A nanobody against a predicted transcriptional regulator from Thermoleophilaceae

A surface that mixes acidic, basic and oily side chains poses a chemical problem: a binder has to cover the nonpolar parts without stranding charged groups away from water. The target here, a predicted transcriptional regulator from Thermoleophilaceae, presents such a surface, with leucines set among acidic residues on helices and an arginine-rich loop alongside. Every structure and every change in binding described here comes from computation, not from experiment.

The target sequence is: MAAPKKELDFSGELQNAVMAAVWELGEAKVDDVRNLLPRRRRPAYNTVQTVMNRLVERGLLKRTRQGNAYVYSAKLAEAEYLARTIQTRLAGASPSARRAVLVNLVGELESDDLDELARYANRIRRARGKAGS

The starting nanobody is: QVQLVESGGGLVQAGGSLRLSCAASGFILDDNILWWYRQAPGKEREWVAAIRLDGNNTWYADSVKGRFTISRDNAKNTVYLQMNSLKPEDTAVYYCNVKRRKSWFTAEKYWGQGTQVTVSA

Predicted complex (target, then binder):
């Protein structure tokens, strides 16, 4: 008798929130990050510390000692982290599902971002056309 | 809809002081944090101070610690940045920004128009 447990991946959500906080602050102690998190879902200090140290072990953060505490900074830029996450999620998807997701994401862009993406896409197409010609 | 208006910028001699204001209109939501950013010509925008609107936590960039103080007056929906011991390197357009996380992946962002601070030698 075990009810199926659909849990949100809180460590994944917390991981993303921690990375966002560190990118925003540049350098941060555990309390700097913890106090940026939403109050109603704010984890205990030790929980945030464990996640931040795990991110160091995984090469996403680095830490240095400043006095009696560690200061953390991002080893990976936000764009690179997001690209890896998206690539990982899409790697198991069918080609049609990948295309559908990409089309939907592009459709949600603001006009300035859409224009910038269009310019980069055209540069990539030209570069691939030259290489394939 | 939330609107943010910065004021209080101007020209000041090095060593002087200015107090910037960020007046918010519309609504203020739980878990909101107000950030002060600055952008000097030819440089990337950088944060300098932040304050929780639903608590007492504050953050300061190392370059301004001990010189800048952030505070709020919730009755007026206004956040202040007191800037003391100003240096020419503090010359920038100063912006306030509010970010509200609706989920781990979704945040609403509200920016003001900016106020110029110029610090002469």

Residues are numbered sequentially along each chain, not by an antibody scheme. At the start, binder W35 and W59 lie against target L25 and L36, while binder Y37 and K99 meet target E24 through a hydrogen bond and a salt bridge, respectively. Each mutant is made from the baseline, the best design so far, and is compared with it.

The first mutant combines I33V and S103T. Binder I33, in the CDR1 loop, rests against target L36, whereas S103, in CDR3, has no lasting contact. The mutant ranks higher, and both substitutions enter the baseline. Valine still touches L36, and T103 stays out of steady contact. A smaller branched side chain may fit more comfortably against the leucine, but this pair alone cannot show which substitution helps.

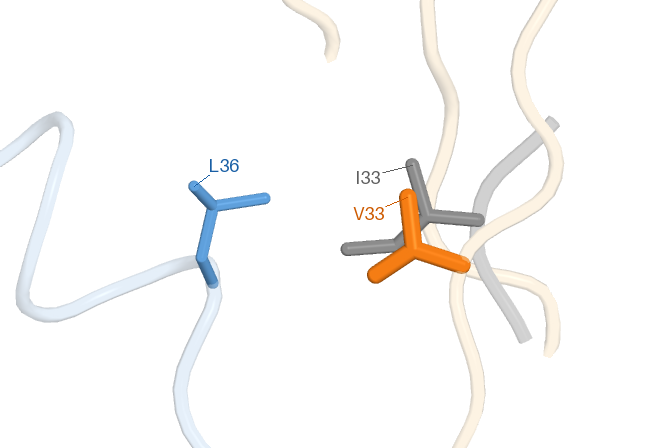
Binder substitution I33V beside target L36, with the old side chain in gray, the new one in orange and target residues in blue. These views use one predicted model apiece and draw its polar contacts as dashes; a bond that most other predictions lack is treated as absent in the text.

D31Q changes a CDR1 aspartate that, in the current baseline, lies against target P38 and hydrogen-bonds to the backbone of target R39. Predicted binding is weaker, so the aspartate stays. Glutamine makes no persistent contact with the target. A short, negatively charged side chain probably suits this arginine-rich loop better than a longer, neutral one.

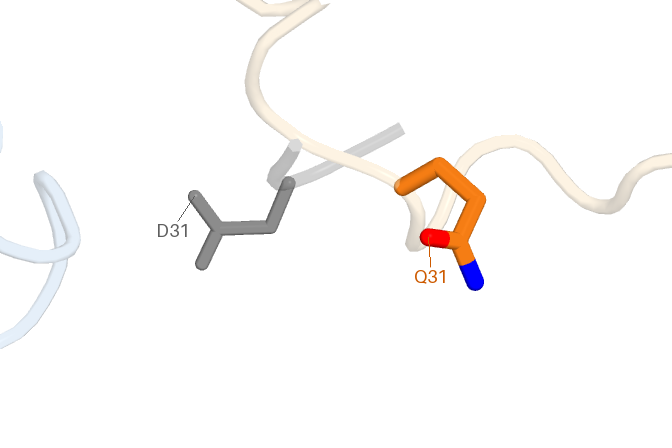
Binder substitution D31Q, with the old binder laid onto the new pose and no target residue near enough to draw.

In CDR2, R52P replaces an arginine that hydrogen-bonds to the backbone of target N35, L36 and L37, while sitting near the like charge of target R42. This mutant ranks far worse and is dropped. It cannot be placed on the target with confidence, so its contacts are unknown. Proline has none of arginine's hydrogen-bond donors and also restricts the backbone, and either effect could outweigh any relief from charge repulsion.

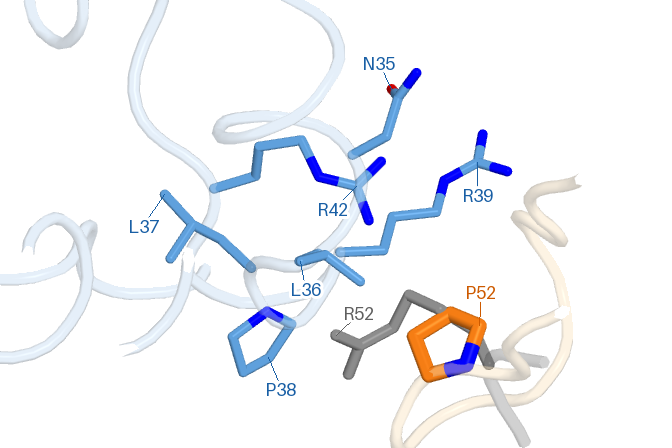
Binder substitution R52P, shown with target N35, L36, L37, P38, R39 and R42.

E108V alters a glutamate in the binder's CDR3 that has no regular partner on the target. The substitution is predicted to stabilize the complex and joins the baseline. Valine has no regular partner either, so the contacts do not explain the gain.

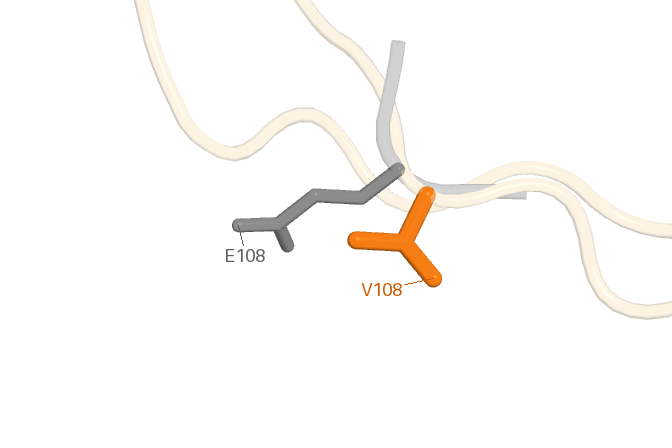
Binder substitution E108V, with no target residue close enough to be shown.

D31G removes the side chain from the binder aspartate that meets target P38 and the R39 backbone. The result ranks far lower, and the baseline is unchanged. Glycine only grazes P38. Taken with D31Q, this suggests that the aspartate helps hold CDR1 against the target loop; the flexibility of glycine may add to the cost.

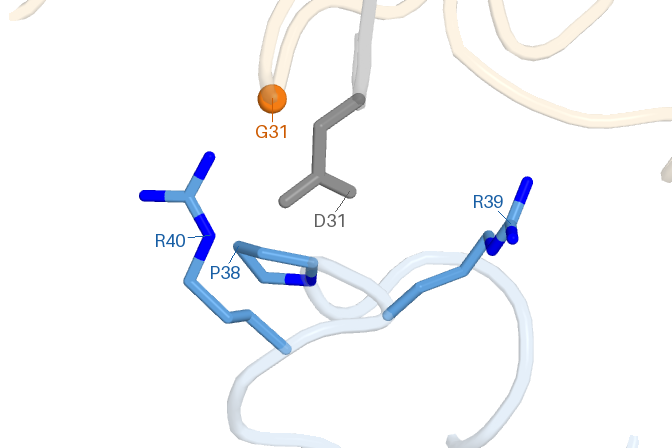
Binder substitution D31G next to target P38, R39 and R40.

W35K puts lysine in place of the CDR1 tryptophan that covers target E24, L25 and L36. Predicted binding is much weaker, and tryptophan is retained. No reliable bound arrangement emerges. A positive charge near E24 may look attractive, but a thin, charged chain is probably a poor replacement for a broad ring over the leucines.

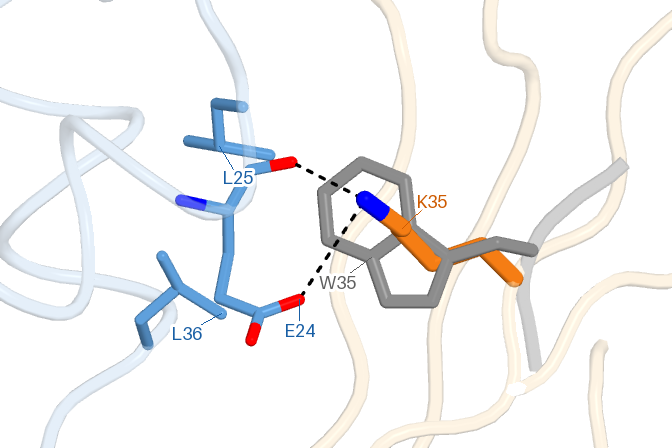
Binder substitution W35K with target E24, L25 and L36.

V33Y introduces an aromatic ring where the binder's valine touches target L36. The mutant ranks far worse and is set aside. Its position on the target is uncertain. Crowding is a plausible cause, since binder W35 and W59 also converge on L36 and may leave little room for tyrosine.

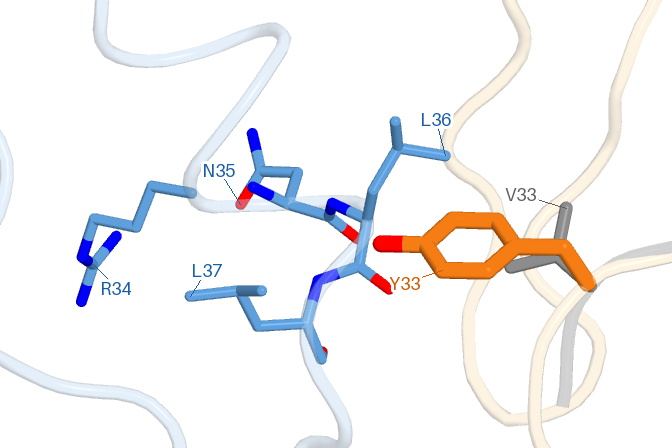
Binder substitution V33Y, with the mutant laid onto the earlier design's pose near target R34, N35, L36 and L37.

N57Y replaces a CDR2 asparagine whose contact is with target N35. This mutant ranks better and becomes the baseline. Tyrosine lies against target D31, D32 and N35, hydrogen-bonding to the backbone of both aspartates and to the side chain of D32. Elsewhere, the binder's own D31 gains contact with target R39, and binder R52 loses its hydrogen bond to the target L36 backbone. The likely advantage is reach: the ring spreads over more of the helix while carrying a hydroxyl suited to its polar surface.

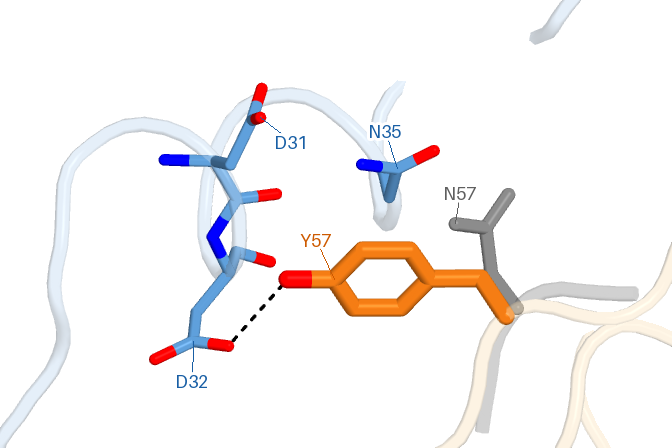
Binder substitution N57Y alongside target D31, D32 and N35.

V33I restores the original isoleucine where binder V33 meets target L36. It is predicted to destabilize the complex, so valine remains. Isoleucine still touches L36, but binder D31 no longer rests against target R39. The extra carbon may nudge CDR1 out of place, which would agree with the larger penalty for tyrosine. Because T103 is kept, this comparison isolates position 33 and favors valine, at least in the present background.

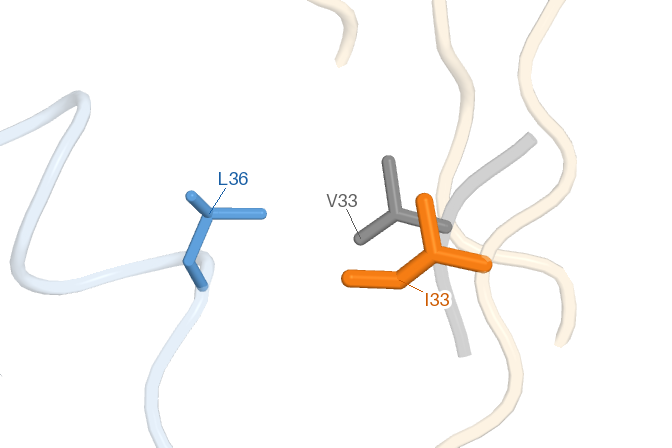
Binder substitution V33I beside target L36.

Y57K exchanges the binder tyrosine spanning target D31, D32 and N35 for lysine. Predicted binding is far weaker, and the substitution is not kept. The model gives no trustworthy placement for this mutant. Opposite charge is apparently not enough near these aspartates, perhaps because a flexible lysine cannot reproduce the flat surface of the ring.

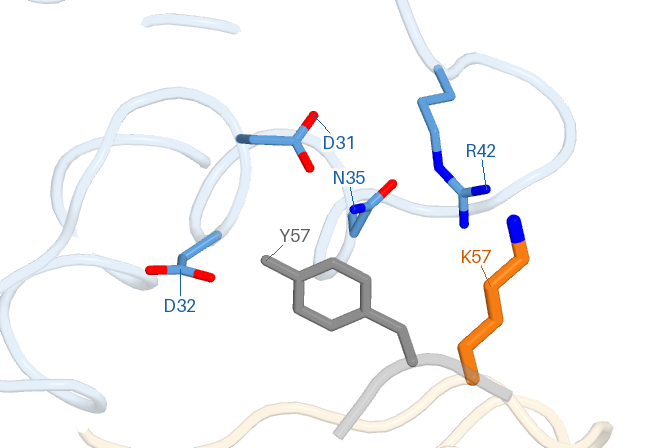
Binder substitution Y57K with target D31, D32, N35 and R42.

Y57Q places a neutral amide at the same position, where tyrosine both covers the target helix and hydrogen-bonds to it. The mutant ranks much lower, leaving tyrosine in the baseline. Glutamine touches and hydrogen-bonds to target N35 but does not engage target D31 or D32. Binder R52 regains its bond to the target L36 backbone, binder D31 loses its packing against target R39, and binder D62 is no longer near the like charge of target E27. Like the original asparagine, glutamine seems to cover too little of the helix, and the shifts elsewhere evidently do not compensate.

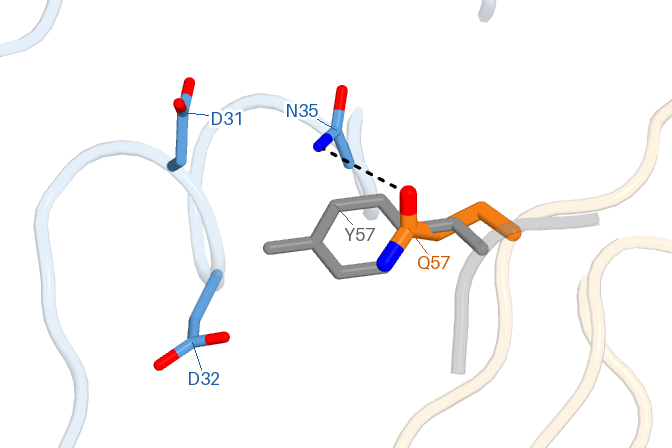
Binder substitution Y57Q near target D31, D32 and N35.

D30S changes a CDR1 aspartate that makes no sustained contact with the target. The ranking is about the same, and the baseline keeps D30. Serine also lacks a steady contact, although neighboring binder D31 gains a hydrogen bond to the backbone of target R40. An added bond in a model need not bring stronger predicted binding.

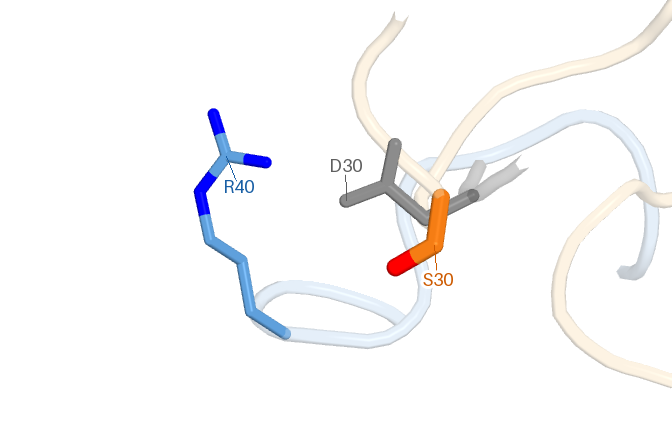
Binder substitution D30S, shown with target R40.

D30L gives that same unengaged position a hydrophobic side chain. Predicted binding is essentially unchanged, and so the baseline stands. Leucine finds no consistent partner; binder D31 again bonds to the target R40 backbone, and binder W104 now touches target N16. Position 30 probably tolerates acidic, polar and oily residues because none of them engages the target directly.

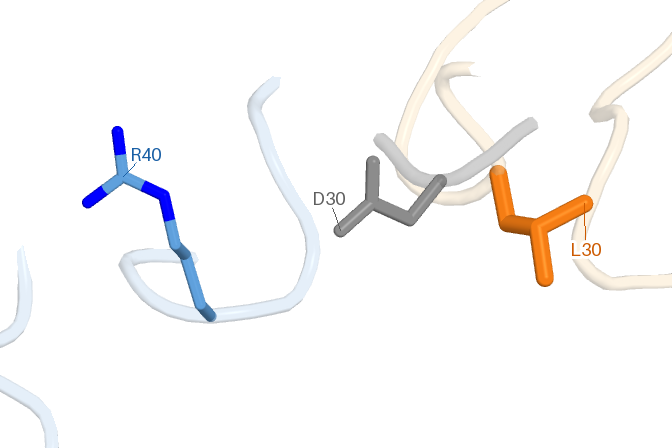
Binder substitution D30L, shown with target R40.

R52W and W59E arrive together in CDR2. Binder R52 hydrogen-bonds to the backbone of target N35 and L37, while W59 covers target L25, D32, N35 and L36 and bonds to the D32 backbone. The pair ranks far worse and is discarded. No dependable complex is modelled. Tryptophan at 52 probably cannot reproduce arginine's bonding, and glutamate at 59 would bring negative charge near the leucines and D32, but the two effects cannot be separated.

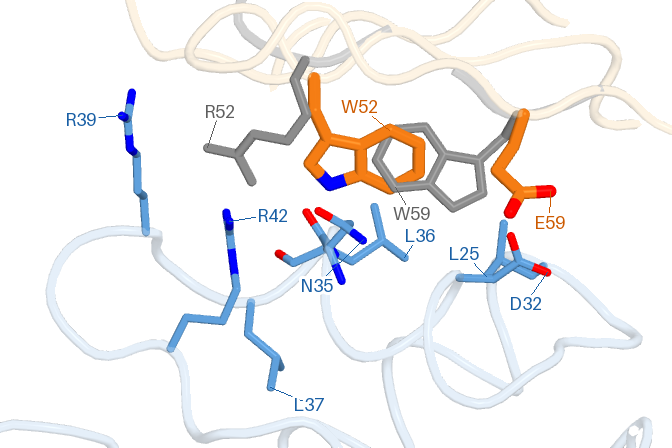
Binder substitutions R52W and W59E, laid onto the earlier design's pose with target L25, D32, N35, L36, L37, R39 and R42.

Another double mutant pairs W59Y with F105Y. Binder W59 spans target L25, D32, N35 and L36, and binder F105, in CDR3, leans on target L105 and E108. Together the substitutions are predicted to destabilize the complex greatly, and neither is carried forward. Y59 keeps L25, D32 and L36 and bonds to the backbone of D32 and L36, but loses N35. Y105 shifts to target L109 and D113, hydrogen-bonding to the latter. Binder D31 also stops packing against target R39, binder Y57 loses its bond to the target D32 backbone, and binder D62 is no longer close to target E27. Even swaps between aromatic residues appear able to reseat the interface, though neither can be blamed alone.

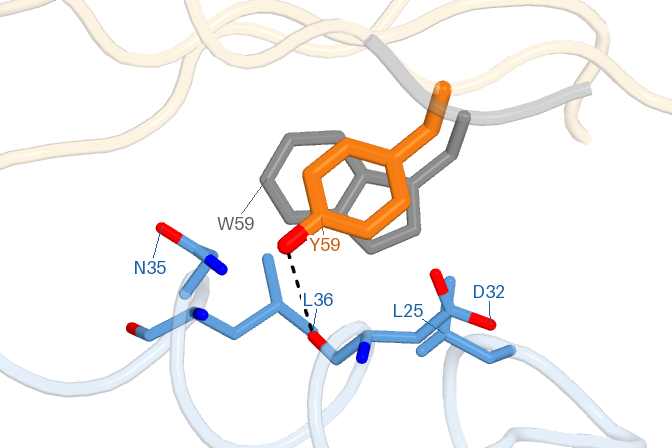
Binder substitution W59Y among target L25, D32, N35 and L36.

T106S removes a methyl group from a CDR3 threonine with no stable target contact. It ranks about level with the baseline, which keeps threonine. Serine just brushes target E108, presumably too lightly to matter.

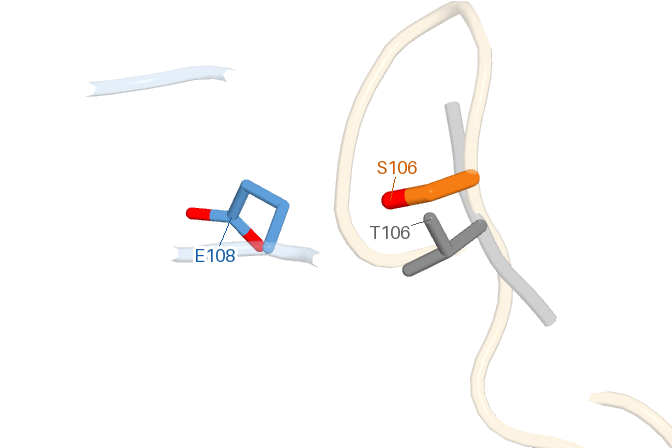
Binder substitution T106S near target E108.

Y57D puts aspartate in place of the binder tyrosine that lies along target D31, D32 and N35. Predicted binding is much weaker, and tyrosine stays. How this mutant would sit on the target is unresolved. Repulsion from the target aspartates may contribute, but lysine and glutamine also fare badly here, so loss of the tyrosine's contacts is the likelier common cause.

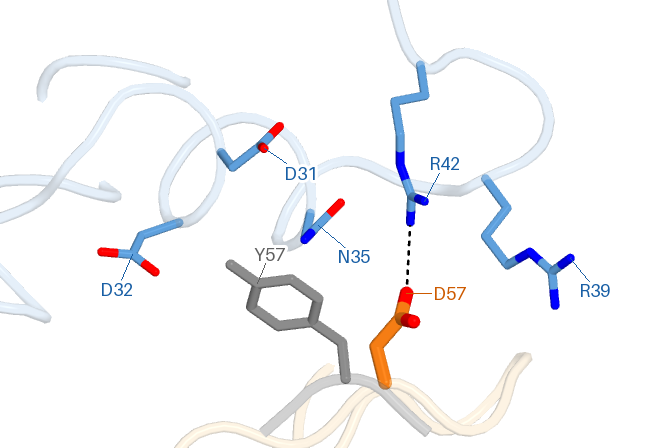
Binder substitution Y57D with target D31, D32, N35, R39 and R42.

The best design overall carries I33V, N57Y, S103T and E108V. It ranks far higher than the starting nanobody, and its interface is predicted with confidence.

Its sequence is: QVQLVESGGGLVQAGGSLRLSCAASGFILDDNVLWWYRQAPGKEREWVAAIRLDGNYTWYADSVKGRFTISRDNAKNTVYLQMNSLKPEDTAVYYCNVKRRKTWFTAVKYWGQGTQVTVSA

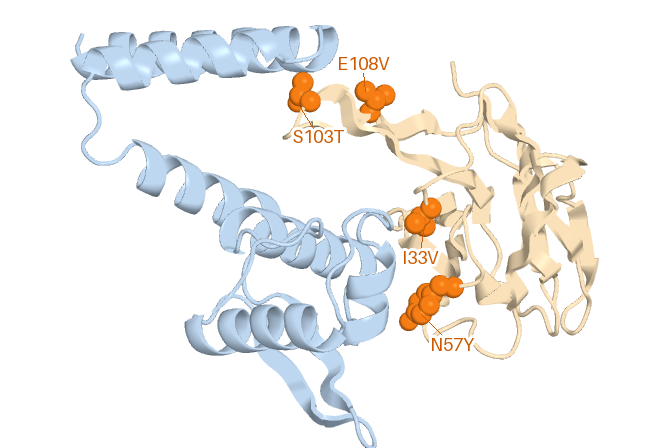
The whole final complex, with the target in pale blue, the binder in pale orange and the side chains that differ from the start as orange spheres.

The predictions favor a binder that covers target L25 and L36 with tryptophans at 35 and 59 and a small valine at 33. Around that core, they favor tyrosine at 57 along target D31, D32 and N35, arginine at 52 to bond with the target backbone, and aspartate at 31 against target P38 and R39. The modelled interface also includes binder Y37 and K99 at target E24, W47 at target E24 and L25, and the backbone of D54 at target R39, none of which is varied here. Binder F105, against target L105 and E108, is changed only as part of a pair.

Away from direct contact, valine is preferred to glutamate at binder position 108 for reasons that remain unclear, and positions 30 and 106 tolerate the substitutions tried. The predictions argue against extra bulk at 33, proline at 52, glutamine or glycine at 31, and trading the rings at 35 or 57 for charged or amide side chains, even when an opposite charge lies nearby on the target.